# Side-chain swaps in a minibinder against a Bacteroides DUF3405 protein

The target is a DUF3405 domain-containing protein from Bacteroides.

Target sequence: MNHIAILLAAHQLTRYIIEQYYRLYEAIKEIGDLYMLIEDGDSMRIPENIRYYSFNVNSLNALGYTPIEETIVPGSNHFQVLQFFKEHPDYDFYWNIEYDVYFNGNWQNLFIAYKNVETDFISSHIKLYSEQPYWCWWSSLQLKTLLIGQENYVRSFNPIYRLSNRALKEIDKELKLENAGHHEVFIPTILYNANFSIEDWGESNHFSTTNRRQCFYSPGKDDSDINCSMRYHTPFNRMYIERKRPDDLLYHPVKW

Starting binder sequence: QIDHSPEQVREIQKIARELYEASLEYEDKVWELGLKLPLEDAEELEEAMYRIVKKYYSKMESRNKTLEEFEKVPDEFDREMEELLREFRSR

Co-folded model of the target and the binder:
């Protein structure tokens, strides 16, 4: 039986982020351990029934990783997950979910679909370099100890993703060797070229599962397409999503 | 289809980042303005912003543009977004 951590990433303690925690909790309390992964959480008044893990810029810098720019922002979303992993290394899988991801249905349906799936990295919009060569983060990859040809670069879109324990160990190892990159190119490129398994929540391309039963987002053409439910611009209004019948799809970014 | 040099590809990627960062700034401005508008106007504003963002992201995917043509994209995007904001602020 897999031991699972679910990390709801937050940078503030708003009413809707608290609501997202409770919605997730009710769906997964029998499946895994939910934590709010929250910046400066130790200095906040967090409700007593919310389990949280606090981080800050100082604790992230203490990890000894090289960010892609002068400061940890942008591109270092994985640093807080790795900090959590180092203090809680006994889970088999680690989910990371940004606070503005909305599942239009029962969250449990997503987690149950993957509870017996052993894939090392699962995310959205996973593409090879040749499929989207002008994407802005390819050049953030700074590999000091690895020789990887550009044809083997891989990107993902990471508002929600899952990593295995061994994948987190591999990512930590390569970051400690001063390799760097935006998390959306670093994670998939490192794991792909180390022969770890990779799947997409929705797309069936080079990263199809052999046993996928359901697509959990509307992929559109890419993560900038209006028909895509998981996209990086043009936020969804939550009220518009709530007018729809439940469709068991992930939506990002969602604003109130 | 134009075969760009590695240096030209890196410049196009930098332009794509410039567009990405600008789009985030304008999304915040559109969201803030929309909070002050009647629902129907806020929906119209958001749809118009989407069409502009989609248009310019599609331009960045083109395999038929020269680097010089890509270099014009951020300023054209800014101009269209500022015109959109000006229109809805006057409502």
């Amino acid at each position: 039986m897999n031991h699972i951590a679910i990390l709801l990433a937050a940078h503030q303690l708003t009413r809707y982020i608290i609501e997202q925690y409770y919605r997730l909790y009710e769906a997964i309390k029998e499946i895994g351990d939910l934590y709010m992964l929250i910046e400066d959480g130790d200095s906040m008044r967090i409700p007593e029934n919310i389990r949280y893990y606090s981080f800050n810029v100082n604790s992230l810098n203490a990890l000894g990783y090289t960010p892609i720019e002068e400061t940890i922002v942008p591109g270092s979303n994985h640093f807080q997950v790795l900090q959590f992993f180092k203090e809680h290394p006994d889970y088999d899988f680690y989910w990371n979910i940004e606070y503005d991801v909305y599942f239009n249905g029962n969250w449990q349906n997503l987690f149950i679909a993957y509870k017996n799936v052993e894939t090392d990295f699962i995310s959205s919009h996973i593409k090879l370099y040749s499929e989207q060569p002008y994407w802005c983060w390819w050049s953030s990859l700074q590999l000091k100890t690895l020789l990887i040809g550009q044809e083997n670069y891989v990107r993902s879109f990471n508002p929600i993703y899952r990593l295995s324990n061994r994948a987190l160990k591999e990512i930590d190892k390569e970051l400690k060797l001063e390799n760097a990159g935006h998390h959306e190119v670093f994670i998939p490129t490192i794991l792909y070229n180390a022969n770890f398994s990779i799947e997409d929540w929705g797309e069936s391309n080079h990263f199809s599962t052999t046993n996928r039963r359901q697509c959990f987002y509307s992929p559109g053409k890419d993560d900038s397409d209006i028909n895509c439910s998981m996209r990086y611009h043009t936020p969804f209004n939550r009220m518009y999503i709530e007018r729809k019948r439940p469709d068991d799809l992930l939506y990002h970014p969602v604003k109130w | 289809q134009i075969d760009h040099s590695p240096e030209q590809v890196r410049e196009i990627q930098k332009i794509a980042r410039e567009l990405y960062e600008a789009s985030l700034e304008y999304e915040d401005k559109v969201w803030e303005l929309g909070l002050k508008l009647p629902l129907e106007d806020a929906e119209e504003l958001e749809e118009a912003m989407y069409r502009i963002v989609k248009k310019y992201y599609s331009k960045m995917e083109s395999r038929n543009k020269t680097l010089e043509e890509f270099e014009k994209v951020p300023d054209e995007f800014d101009r269209e977004m500022e015109e959109l904001l000006r229109e809805f602020r006057s409502r």

All structures and outcomes described here are model predictions, and none has been tested by experiment.

## 1. Q13K/Y20L

With Q13K/Y20L, the binder is predicted to bind far less tightly than the baseline, the best design so far (here the starting sequence). In the baseline's first helix, Gln13 hydrogen-bonds to the backbone of target Pro133 and rests against Tyr134 and Trp138, while binder Tyr20 touches target Tyr232. The variant has no reliable pose. Lysine may be a poor substitute for a neutral amide among aromatic rings, but the swaps cannot be judged separately.

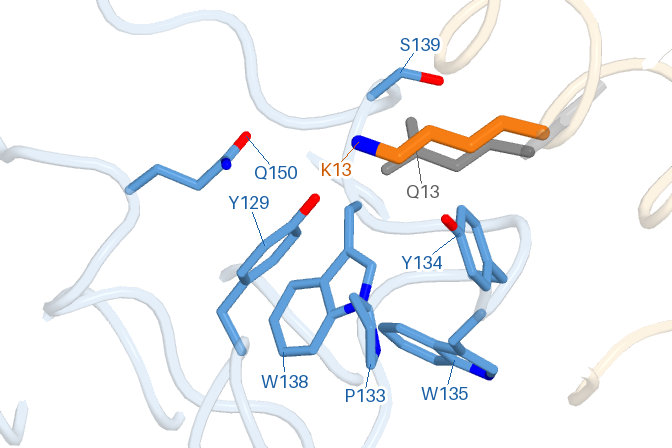
Q13K near target Pro133, Tyr134 and Trp138, with the old side chain gray, the new one orange and target residues blue. In every panel, a dashed line is a polar contact in that particular model; the discussion ignores those that don't recur across predictions.

## 2. V9K/Q13M/V53I

The modelled interaction of the V9K/Q13M/V53I variant is much weaker than the baseline's. Binder Val9, in helix 1, originally lies against target Tyr134, and binder Val53, in helix 2, against target His233. Again the binder cannot be placed with confidence. Lysine brings charge to a nonpolar contact and methionine cannot donate the hydrogen bond of Gln13, so either could contribute, as could the bulkier isoleucine.

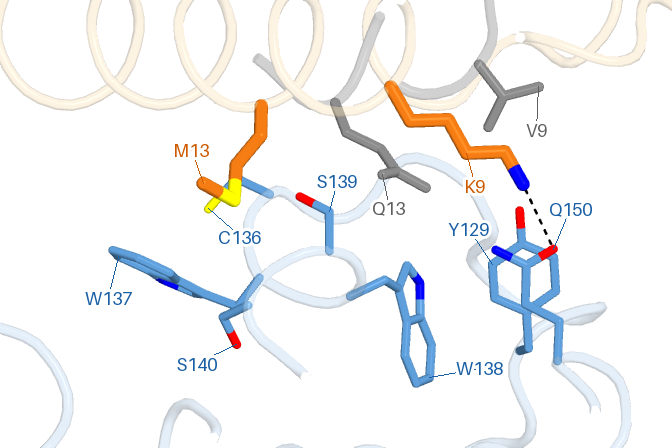
Q13M and V9K, with target Tyr129, Cys136, Trp137 and Trp138.

## 3. Y50I

The predicted binding outcome for Y50I, relative to the baseline, is a wash. Binder Tyr50, in helix 2, contacts target Ile226 and Thr234, whereas isoleucine reaches only Ile226. The aromatic ring therefore seems dispensable when a smaller hydrophobic group keeps that contact.

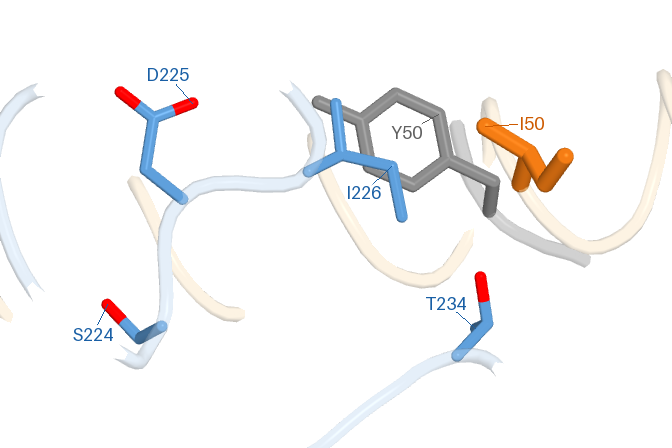
Y50I beside target Ile226 and Thr234.

## 4. E61S/R63K

Benchmarked against the baseline, E61S/R63K ranks about equally for predicted binding. Binder Glu61, in helix 2, forms a salt bridge with target Lys221 but also lies near the like-charged Asp222. Serine gives up both attraction and repulsion, which may offset each other. In the following binder loop, Lys63 loses the contacts of Arg63 with target Pro133 and Tyr134, while binder Gln13 gains a hydrogen bond to target Tyr129.

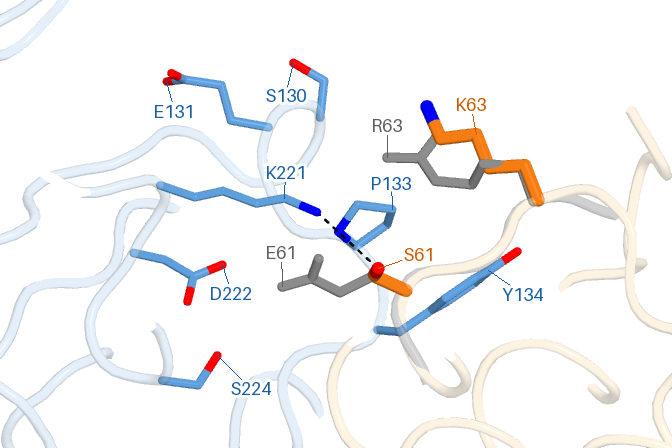
E61S and R63K, with target Pro133, Tyr134, Lys221 and Asp222.

## 5. V9F/R17Y/E27D

For V9F/R17Y/E27D, the prediction is much worse binding. All three swaps fall in helix 1, and no dependable pose results. Phenylalanine adds bulk where Val9 meets target Tyr134. Tyrosine cannot reproduce the salt bridge to target Glu69 made by Arg17, which also lies along target Cys136 and Trp137. Aspartate may be too short to replace Glu27, which touches target His233 and Pro235 and hydrogen-bonds to the Thr234 backbone. Which change matters most is unresolved.

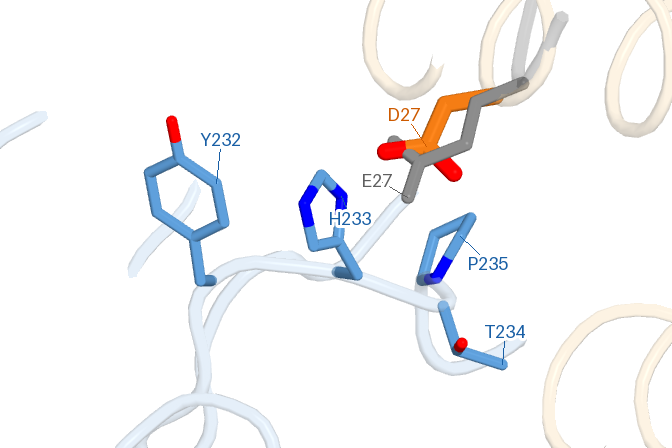
E27D beside target His233, Thr234 and Pro235.

## 6. I12T/E46R

With I12T/E46R, the binder is expected to bind less tightly. Threonine keeps the contact of helix 1 residue Ile12 with target Tyr134, but offers less nonpolar surface, and binder Arg63 loses touch with the same ring. In helix 2, Glu46 only grazes target Tyr240, and Arg46 only grazes Asn237. Poorer coverage of Tyr134 and the charge reversal are both plausible causes.

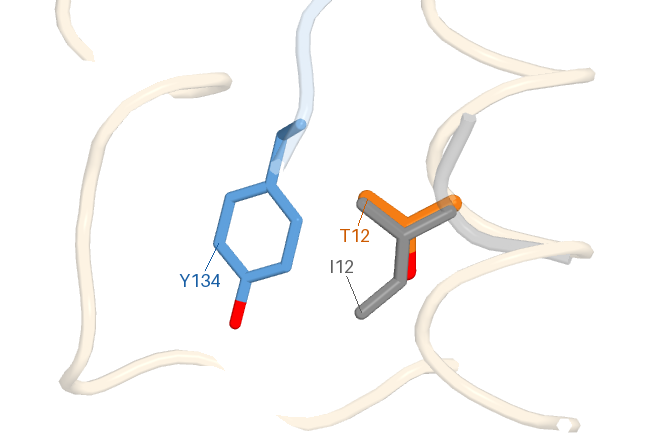
I12T against target Tyr134.

## 7. R17K/Y57Q/R63M

The R17K/Y57Q/R63M interaction loses much of its predicted strength against the baseline. Binder Lys17 retains the salt bridge to target Glu69 and the contacts with Cys136 and Trp137. In helix 2, replacing Tyr57 with glutamine keeps target Ser224, exchanges packing on Tyr232 for a hydrogen bond, and loses His233. Binder Met63 holds target Tyr134 but not Pro133. Lost aromatic packing may matter, although these modest changes do not fully explain so large a drop.

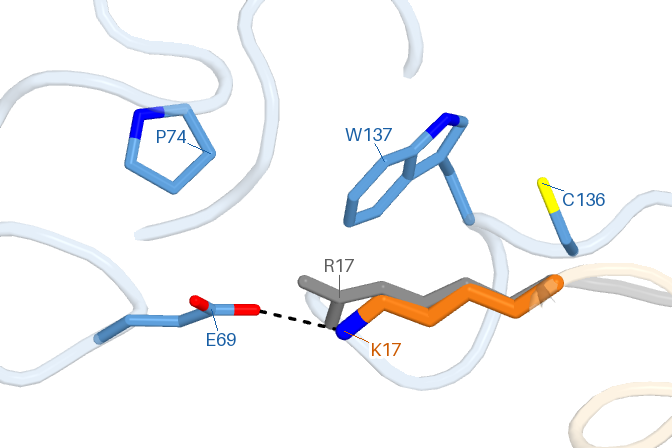
R17K with target Glu69, Cys136 and Trp137.

## 8. Y50W

For Y50W, computed binding comes out level with the baseline. The larger ring leaves target Ile226 and spreads across His233, Thr234 and Pro235. Other contacts shift too: binder Tyr20 gains target Trp137, while binder Asp28 loses its salt bridge to target Lys255. Extra bulk appears to redistribute contacts without net benefit.

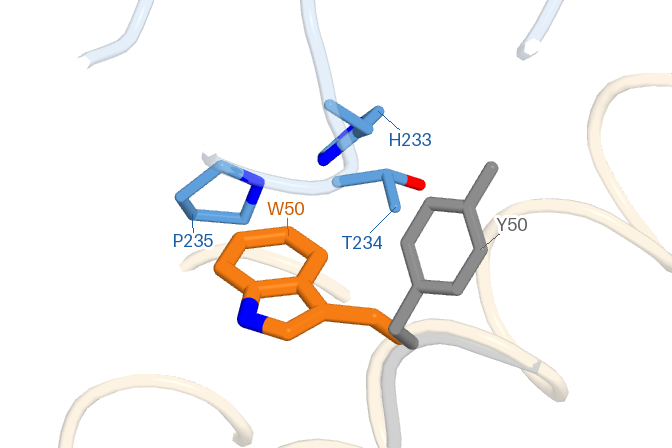
Y50W with target His233, Thr234 and Pro235, the old binder being laid onto the new pose.

## 9. D28L/E46R

Compared with the baseline, D28L/E46R ranks lower for predicted binding. Leucine removes the salt bridge between helix 1 and target Lys255 and finds no stable partner. Binder Arg46 merely brushes target Pro235, and binder Trp31 loses target Trp256. Because design 8 loses the same salt bridge without penalty, suspicion falls on the arginine shared with design 6, though it is never tested alone.

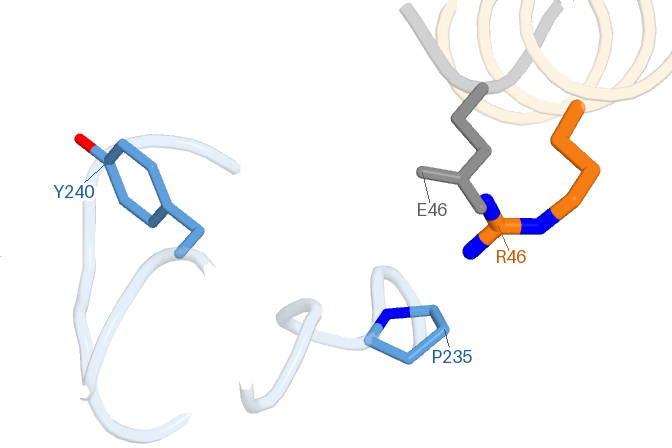
E46R near target Pro235 and Tyr240.

## 10. I12M/S62A

I12M/S62A makes no clear difference to predicted binding. Binder Met12 lies against target Tyr134 as isoleucine does. In the binder loop, Ala62 settles onto this ring, which serine only skims, and binder His4 gains a hydrogen bond to it. The site seems to tolerate different nonpolar groups without rewarding extra contact.

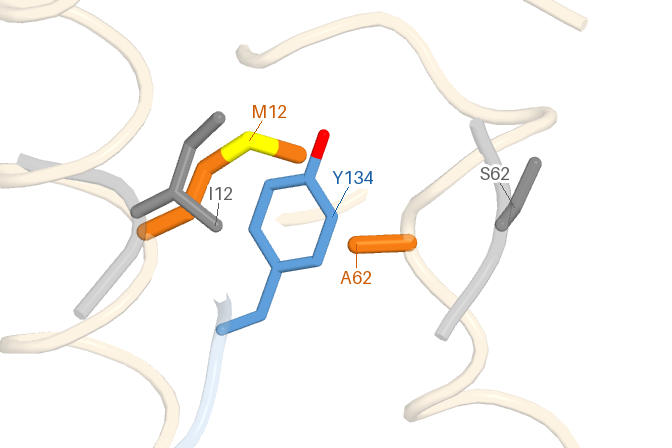
I12M and S62A around target Tyr134.

## 11. Q13K/R17K/M49R

With Q13K/R17K/M49R, modelled binding is far weaker. The swaps alter the binder's contacts with target Pro133 and Glu69, and put a charge where Met49, in helix 2, rests on target Thr234. No credible pose emerges. Lys17 is compatible with a defined pose in design 7, so the recurring Lys13 or the new Arg49 seems likelier to disrupt it.

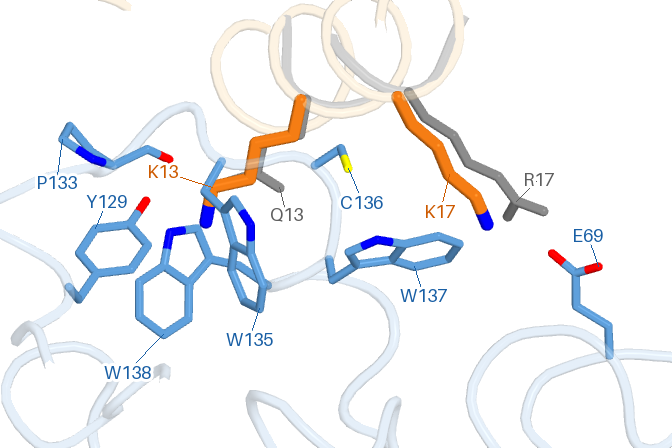
Q13K and R17K near target Glu69, Pro133 and Trp137, the variant being laid onto the earlier design's pose.

## 12. K54V

The K54V interaction gains predicted strength over the baseline. Binder Lys54, in helix 2, scarcely reaches target Ile226, whereas valine packs against His233. A compact nonpolar group probably fits this loop better than a long, charged one. Binder Glu46 also takes over the salt bridge to target Lys255 from Asp28, and binder Tyr20 gains target Trp137. K54V is carried forward into the baseline.

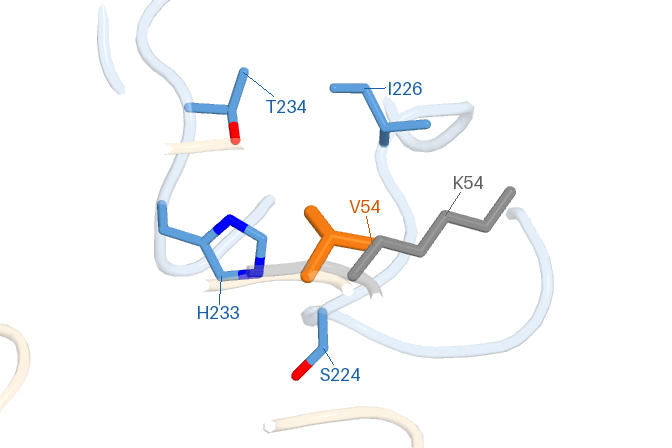
K54V with target Ser224, Ile226, His233 and Thr234.

## 13. S23V/E40D/E46S

Against the new baseline, the predicted outcome for S23V/E40D/E46S is a gain. In helix 1, Ser23 has no lasting contact, but valine reaches target His233, as binder Tyr20 and Leu24 now do. In helix 2, Ser46 exchanges the salt bridge with target Lys255 for a hydrogen bond to the Pro235 backbone. Neither Glu40 nor Asp40 engages the target steadily here. Closer packing and a short hydrogen-bond donor may explain the gain, but no swap is isolated. All three are carried forward.

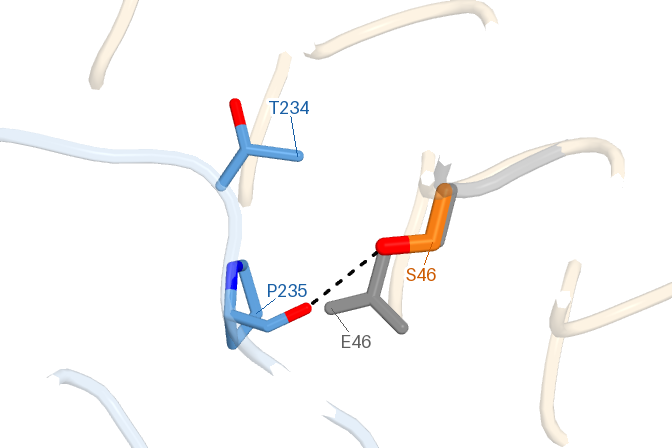
E46S beside target Thr234 and Pro235, the old binder being laid onto the new pose.

## 14. Q13I/E43I

Measured against this baseline, Q13I/E43I ranks far lower for predicted binding. Binder Ile13 touches target Tyr134 and Cys136 but loses the hydrogen bond to the Pro133 backbone. In helix 2, Ile43 contacts target Tyr240, as glutamate does. Lysine, methionine and isoleucine at position 13 all accompany large losses, suggesting that the glutamine amide matters, although other swaps are always present.

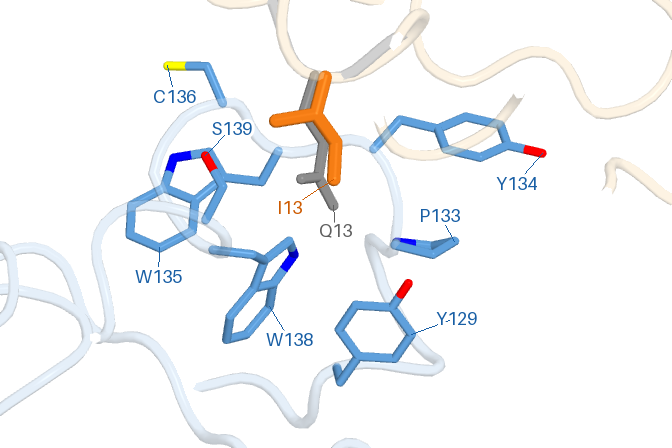
Q13I with target Pro133, Tyr134 and Cys136.

## 15. Y20L/Y50H

For Y20L/Y50H, the prediction is better binding. Binder His50 keeps the tyrosine's contacts with target Ile226, Arg231 and Thr234, and adds hydrogen bonds to Arg231 and the Ile226 backbone. Binder Leu20 keeps target Trp137 but releases His233. The imidazole, able to donate and accept hydrogen bonds, plausibly drives the gain, though leucine may contribute. Its tolerance here also points toward Q13K as the problem in design 1. Both swaps are kept.

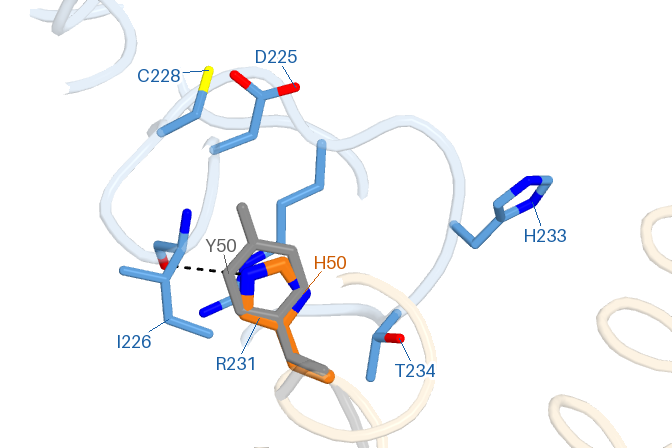
Y50H with target Ile226, Arg231 and Thr234.

## What the target favors

The best design is design 15, which carries Y20L/S23V/E40D/E46S/Y50H/K54V and is predicted, with a confident interface, to bind far better than the starting sequence.

Final binder sequence: QIDHSPEQVREIQKIARELLEAVLEYEDKVWELGLKLPLDDAEELSEAMHRIVVKYYSKMESRNKTLEEFEKVPDEFDREMEELLREFRSR

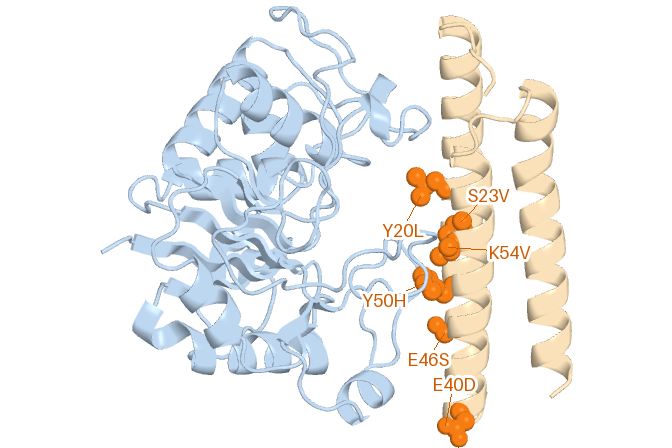
The final complex, with the target pale blue, the binder pale orange and side chains that differ from the start as orange spheres.

Along the target's Pro133–Trp137 loop, the predictions favor keeping binder Gln13 for its backbone hydrogen bond and Arg17 for its salt bridge to target Glu69. Hydrophobic side chains at binder positions 9, 12 and 70 cover target Tyr134, while Ala16 and Leu20 meet target Cys136 and Trp137.

Along the target's Ser224–Pro235 stretch, they favor compact side chains that pack or hydrogen-bond at close range. Binder Val23 meets target His233, and binder Val54 finally rests on target Ser224 and Ile226. Binder Ser46 and His50 bond to exposed backbone. Binder Glu27, Trp31 and Tyr57 remain in contact around target His233 and Pro235, and binder Asp40 ultimately hydrogen-bonds to target Tyr240.

The predictions argue against replacing binder Gln13 or Arg17, placing arginine at position 46, or giving up the ring at 57, although each warning rests on combined swaps. Added bulk at position 50 brings no predicted benefit, and the salt bridges to target Lys221 and Lys255 appear expendable.